Client: The target is a KEOPS complex subunit from Thermoprotei: MKAKVTLMLKFRSAKEALTVSSALKPDNLFVKENMRIIQYVKGDLLIVDVEVYGVNDAVGTLKNTVDEILAHIKSIEKVFEKLETV
The starting minibinder has 71 residues: NNKSKNKLILIPSVPITLEVIKPKKKGGGKTPEELKKELKDVLPSILEHLKELGVEDEDIKPKIKVIEKPN

Predicted complex (target, then binder):
């Protein structure tokens, strides 16, 4: 069984999408137990594609991974928001 | 003006596709209906995160699919 989510996040500009994509770069936190994460930028869109396969609770694992990715994006946004207010 | 104009990231409506691809099996796993319910139960958490990022609920158009495929 394979569970998949596709997120498309639009930013103000391609520069901002690339900056967030670089800061989000997949690492050990997002790669677990027969999981594939593909992220890329297309114009001002950040696309994140998460696939979970070969585990008993693929949907639950997918949920936990997506929650972590979105929480990380929020943390990145808060850092950039602070830099703009200065 | 109620929201910060200093936000660097503008996250408009985004399509969200949640998809499960399962092999056709005789009675060996969850039904398509059970899997669809599980995917629906995932959405509230994702929507809450998107709302915190500034995405409006009416801009989010989630799609839930359960696809059965032969092995």
Where do they meet?

Consultant: A binder strand pairs with the target's first strand, a binder helix covers the target helix spanning Val59 to Lys74, and a loop reaches target Arg12 and Phe80. All complexes here are modeled, and the outcomes are predictions rather than measurements. Mutated residues are always the binder's, and their contact partners the target's.

Client: The first step puts glutamate in place of Lys5, tyrosine in place of Glu38 and aspartate in place of Glu52. Lys5 has no stable partner, Glu38 sits near like-charged Asp57, and Glu52 salt-bridges Lys74. What happens?

Consultant: Predicted affinity is far lower, so the starting design remains the template. No reliable binding arrangement emerges, leaving no contacts to explain why.

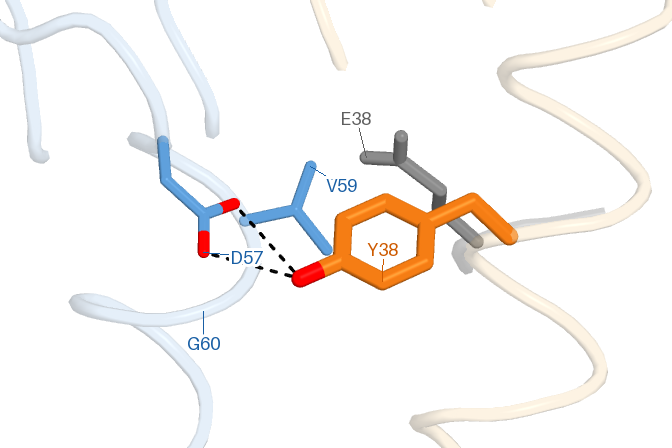
Tyrosine in place of Glu38 near target Asp57 and Val59, with the old side chain gray, the new orange and target residues blue. Throughout, dashed lines are the polar contacts of just the one model drawn; the text follows the consensus of the predictions, so the two can differ.

Client: What about alanine in place of Leu10, valine in place of Pro15 and threonine in place of Ile21? The originals touch Arg12, Met8 and Lys2, respectively.

Consultant: Predicted affinity is far higher, and this becomes the template. Val15 forms a backbone hydrogen bond with Met8, plausibly because valine has the amide hydrogen that proline lacks. Ala10's backbone bonds to Glu16, Thr21 rests against Lys2, and binder Ser13 pairs with Lys10, so no single mutation can take credit.

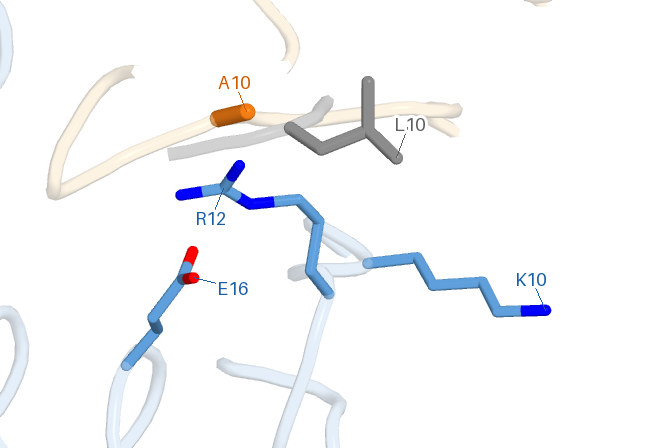
Alanine in place of Leu10, near target Arg12 and Glu16.

Client: And proline in place of Leu8, leucine in place of Pro12 and isoleucine in place of Thr17? Leu8 meets Arg12, Phe80 and Glu84, Pro12 touches Phe11 and Arg12, and Thr17 pairs with Thr6.

Consultant: The step is predicted to be beneficial and is carried forward. Leu12 adds a backbone bond to Lys10, Pro8 lies against Phe80 and Glu81, and Ile17 stays paired. Removing another strand proline probably extends the shared sheet.

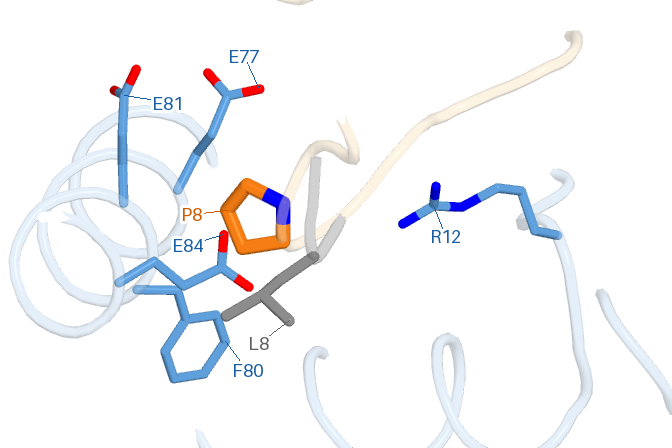
Proline in place of Leu8, near target Phe80 and Glu81.

Client: Consider leucine in place of Lys3, leucine in place of Glu19 and valine in place of Thr21. Lys3 is free, while the others pair with Lys4 and Lys2.

Consultant: Predicted affinity is essentially unchanged, and the template stays. Both backbone bonds persist, which suggests these side chains matter little.

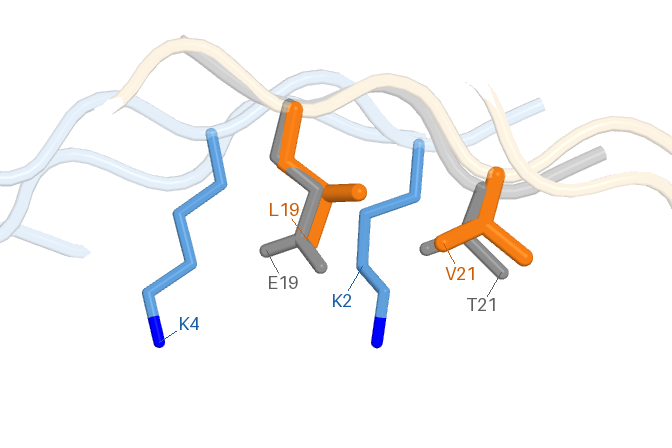
Leucine in place of Glu19 and valine in place of Thr21, near target Lys4 and Lys2.

Client: How about lysine in place of Leu12, phenylalanine in place of Glu19 and histidine in place of Glu38? Leu12 covers Phe11 and Arg12, Glu19 pairs with Lys4, and Glu38 neighbors Asp57.

Consultant: This is predicted to be strongly deleterious and is dropped. Phe19 leans on Lys4 and His38 on Val59, but Lys12 loses Phe11. Trading that hydrophobic contact for a positive charge beside Arg12 may be the cost.

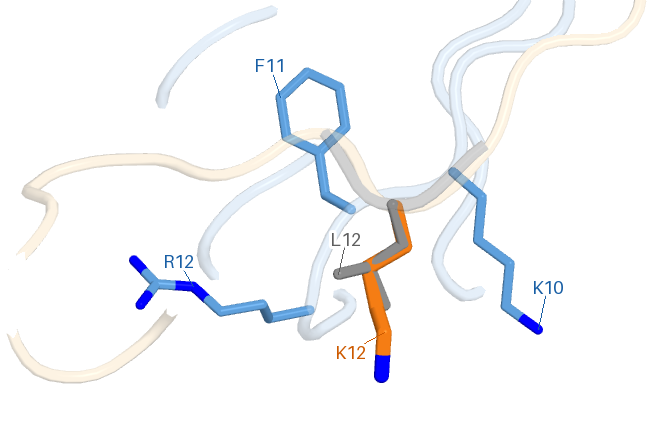
Lysine in place of Leu12, near target Phe11 and Arg12.

Client: Next come alanine in place of Ile17, isoleucine in place of Val42 and leucine in place of Ile46. Ile17 pairs with Thr6; on the helix, Val42 touches Lys63, and Ile46 touches Val66 and Leu70.

Consultant: They are predicted to be neutral and are not kept. Ala17 stays paired and Ile42 adds Val59. Leu46 loses Leu70, but binder Leu50 picks it up, perhaps compensating.

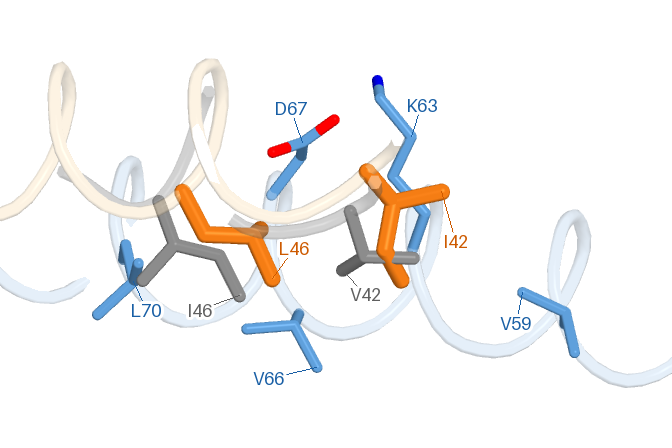
Leucine in place of Ile46 and isoleucine in place of Val42, near target Val59, Val66 and Leu70.

Client: What of tryptophan in place of Pro8, asparagine in place of Ser45 and valine in place of His49? Pro8 touches Phe80 and Glu81, Ser45 hydrogen-bonds Asp67, and His49 meets Asp67 and Leu70.

Consultant: Predicted affinity is similar, so the template holds. Trp8 retains Phe80, Asn45 still bonds Asp67, and Val49 touches Leu70 and Lys74, apparently an even exchange.

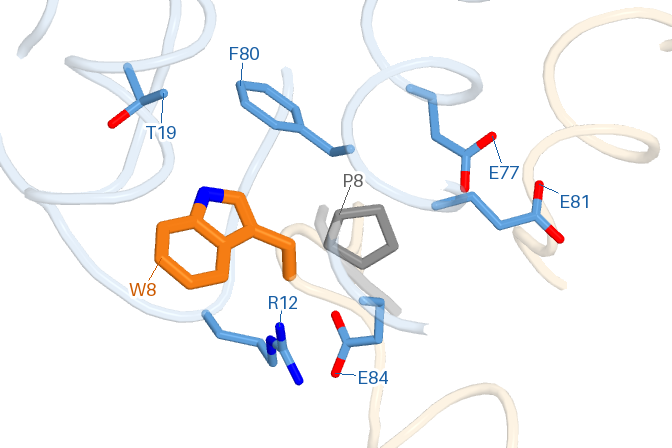
Tryptophan in place of Pro8, near target Arg12, Phe80 and Glu84.

Client: And glutamate in place of Lys7, valine in place of Leu35 and phenylalanine in place of Ile46? Lys7's backbone bonds Arg12, Leu35 touches Met1, and Ile46 meets Val66 and Leu70.

Consultant: The set is predicted to be neutral and is left behind. Glu7 and Val35 only graze the target, while Phe46 spreads across Lys63, Val66 and Asp67, possibly offsetting those losses.

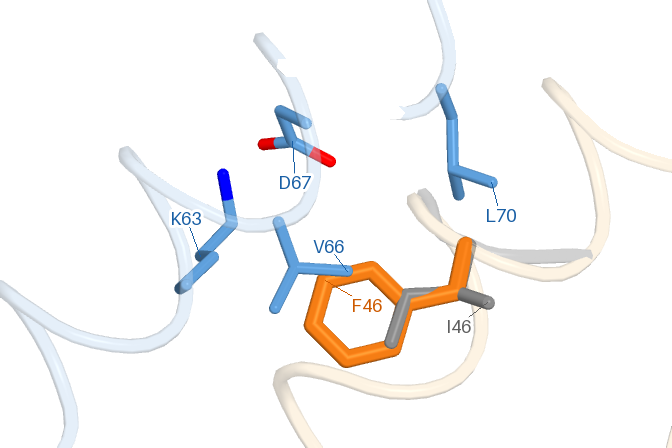
Phenylalanine in place of Ile46, near target Lys63, Val66 and Asp67.

Client: Take arginine in place of Lys3, leucine in place of Pro8 and isoleucine in place of Leu18. Lys3 is free, Pro8 meets Phe80 and Glu81, and Leu18 sits on Val5.

Consultant: Predicted affinity is lower, and the template stands. Arg3 brushes Glu84, Ile18 keeps Val5, and Leu8 keeps Phe80 without Glu81. A looser loop or a poorer fit at position 18 could be responsible.

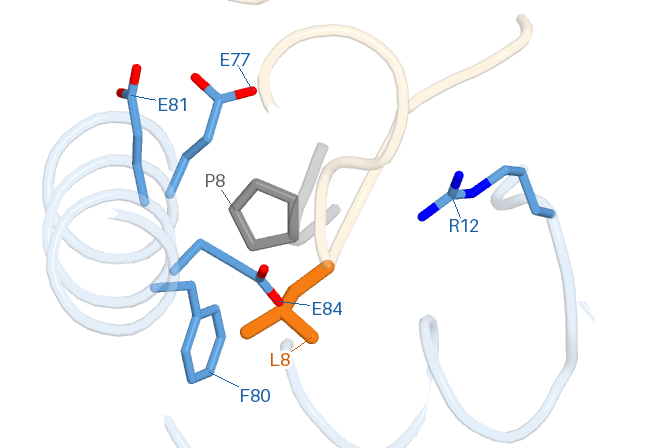
Leucine in place of Pro8, near target Phe80 and Glu81.

Client: What about lysine in place of Pro8, isoleucine in place of Pro23 and glycine in place of Ser45? Pro8 has those same partners, Pro23 skims Met1, and Ser45 bonds Asp67.

Consultant: Predicted affinity hardly moves, and nothing is kept. Gly45 loses the bond, Ile23 has no lasting contact, and Lys8 trades its packing for a backbone bond to Arg12. New hydrophobic contacts elsewhere may compensate.

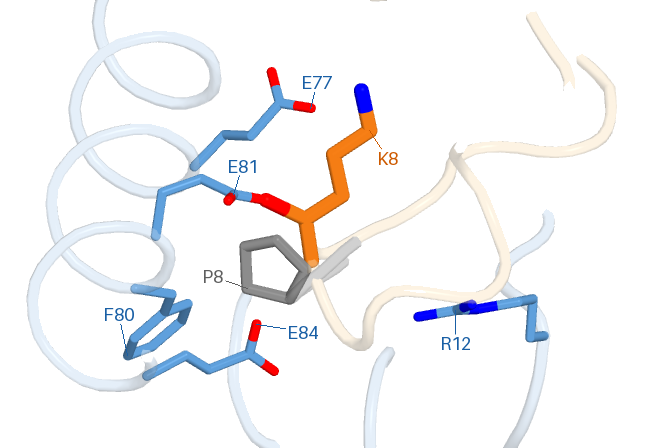
Lysine in place of Pro8, near target Arg12 and Phe80.

Client: And glutamate in place of Pro44, glutamate in place of binder Lys63 and isoleucine in place of Lys69? None of the originals steadily contacts the target.

Consultant: Predicted affinity is higher, making this the template. The new residues also lack target partners, but binder Ile46 gains Leu7 and His49 hydrogen-bonds Asp67. Removing a helix proline might steady the binding surface, though the two mutations on the second strand could contribute.

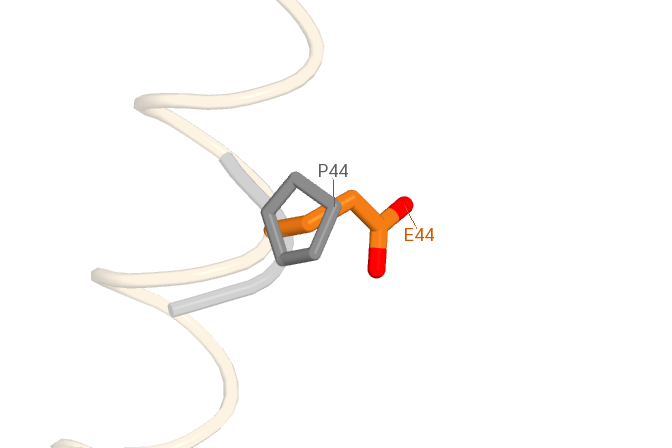
Glutamate in place of Pro44, with no target residue nearby.

Client: Now histidine in place of Asn6, methionine in place of Ile16 and tyrosine in place of Leu39? Asn6 grazes Glu84, Ile16 sits on Leu7, and Leu39 on Val59.

Consultant: The step is predicted to be strongly deleterious and is discarded. Those partners remain, but binder Ala10 loses Glu16, Val20 loses Ala3, and Ile46 loses Leu7, although Glu19 gains a salt bridge to Lys4. The longer side chains may crowd the interface.

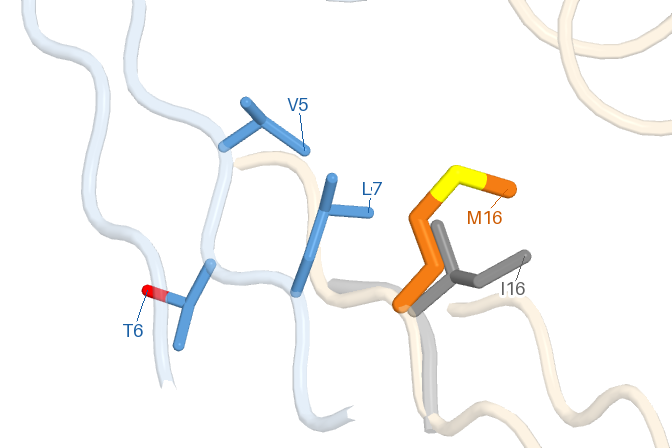
Methionine in place of Ile16, near target Val5 and Leu7.

Client: How about valine in place of Leu12, valine in place of Ile16 and alanine in place of Leu53? Leu12 covers Phe11 and Arg12, Ile16 touches Leu7, and Leu53 meets Ile73 and Lys74.

Consultant: They are predicted to be neutral, leaving the template alone. Both valines preserve their contacts, suggesting that smaller hydrophobic residues suffice there. Ala53 gives up its packing at little apparent cost.

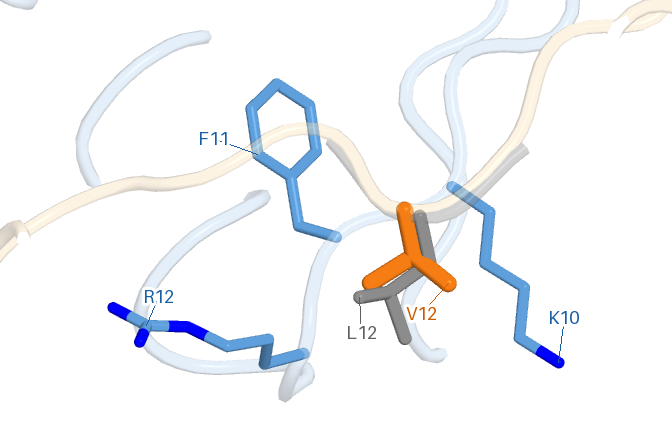
Valine in place of Leu12, near target Phe11 and Arg12.

Client: Consider isoleucine in place of Val14, glutamine in place of Ile16 and serine in place of Val20. Val14 rests on Leu9, Ile16 on Leu7, and Val20 on Met1 and Ala3.

Consultant: Predicted affinity is much lower, so these are dropped. The binder shifts, all three positions make only glancing contact, and loop contacts with Arg12, Phe80 and Glu81 disappear. Polar glutamine and serine probably suit this hydrophobic strip poorly.

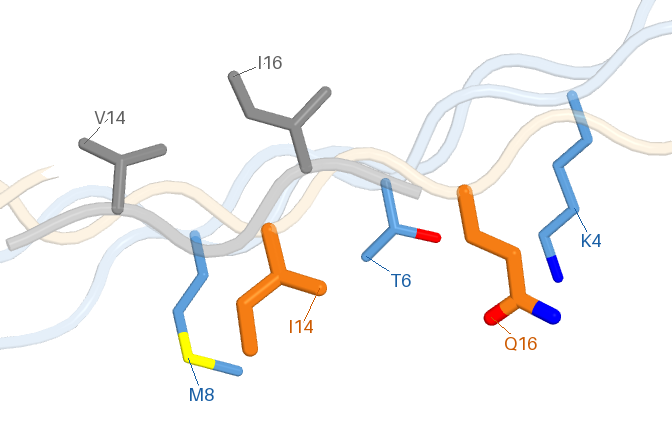
Glutamine in place of Ile16 and isoleucine in place of Val14, near target Lys4, Thr6 and Met8, with the old binder overlaid on the new pose.

Client: And lysine in place of Pro8, methionine in place of Leu12 and methionine in place of Ile46? Pro8 meets Arg12, Phe80 and Glu81; Leu12 covers Phe11 and Arg12; Ile46 touches Leu7, Val66 and Leu70.

Consultant: This is predicted to be neutral and is not adopted. Lys8 touches Phe80 and Glu84, Met12 keeps its partners, and Met46 swaps Leu7 for Val5. Methionine seems an adequate hydrophobic substitute at both positions.

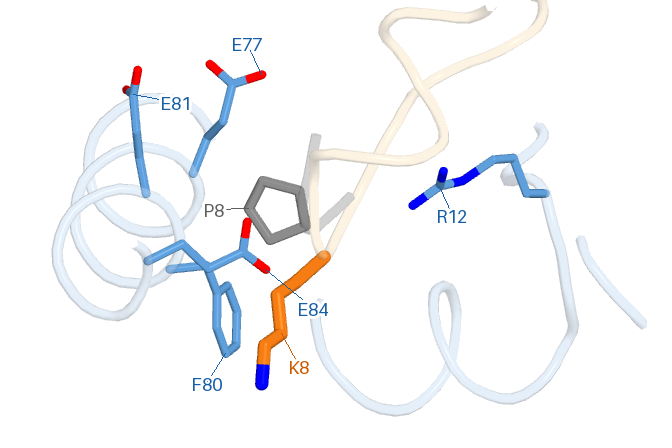
Lysine in place of Pro8, near target Phe80 and Glu84.

Client: What of tyrosine in place of Lys7, asparagine in place of Ile17 and tryptophan in place of His49? The first two bond Arg12 and Thr6 through their backbones, and His49 meets Asp67 and Leu70.

Consultant: Predicted affinity is about level, and the template stays. The backbone bonds survive, presumably indifferent to these side chains. Trp49 keeps Asp67 and Leu70 and adds Ala71 and Lys74, without evident benefit.

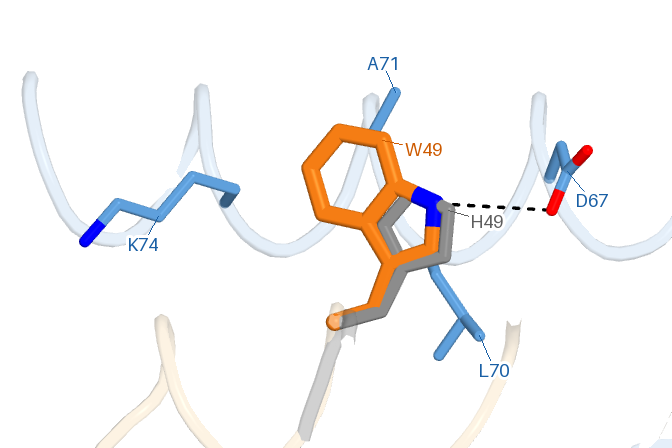
Tryptophan in place of His49, near target Asp67, Leu70 and Lys74.

Client: And phenylalanine in place of Ala10, tyrosine in place of Leu18 and glycine in place of Glu52? Ala10 meets Arg12 and Glu16, Leu18 sits on Val5, and Glu52 has a backbone bond to Lys74.

Consultant: Predicted affinity is far lower, and the mutations are set aside. Phe10 and Gly52 lose their hydrogen bonds, Tyr18 turns toward Ala3, Val59 and Leu62, and binder Val14 and Val20 lose packing. The bulky rings may pry the strand away.

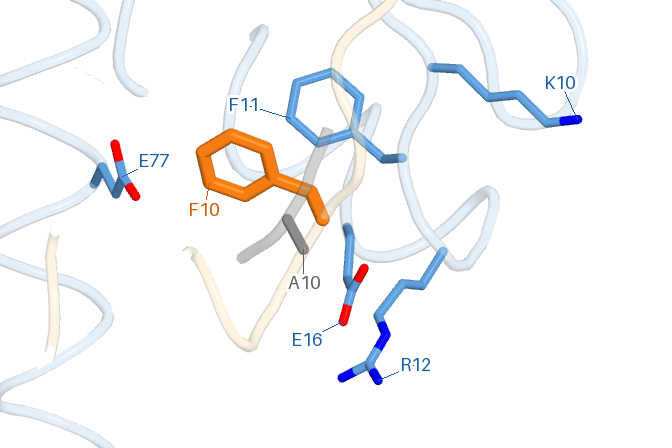
Phenylalanine in place of Ala10, near target Arg12 and Glu16.

Client: Which design is best overall?

Consultant: It carries Pro8, Ala10, Leu12, Val15, Ile17, Thr21, Glu44, Glu63 and Ile69, with a confidently modeled interface and far higher predicted affinity than the start: NNKSKNKPIAILSVVIILEVTKPKKKGGGKTPEELKKELKDVLESILEHLKELGVEDEDIKPEIKVIEIPN

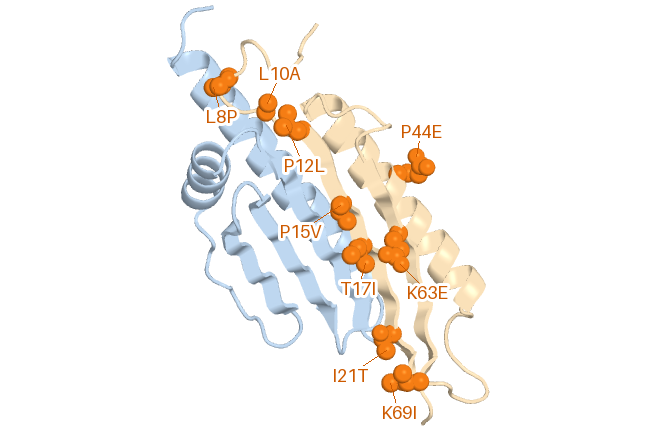
The final complex, with the target pale blue, the binder pale orange and mutated side chains as orange spheres.

Client: So what does this target want?

Consultant: The predictions favor a proline-free binder strand from position 12 to 21, paired with target Lys2 through Lys10. They favor aliphatic side chains at binder positions 12, 14, 16, 18 and 20, while 17, 19 and 21 bond through their backbones and tolerate variety. On the binder helix, hydrophobic residues at 39, 42 and 46 cover target Val59, Lys63, Val66 and Leu70, and the preferred design has no proline at 44. Its loop has small alanine at 10 and proline at the more permissive position 8.

Because the mutations come in groups, individual blame is uncertain. Still, the predictions argue against lysine at 12, polar residues at 16 and 20, and large rings at 10, 18 and 39.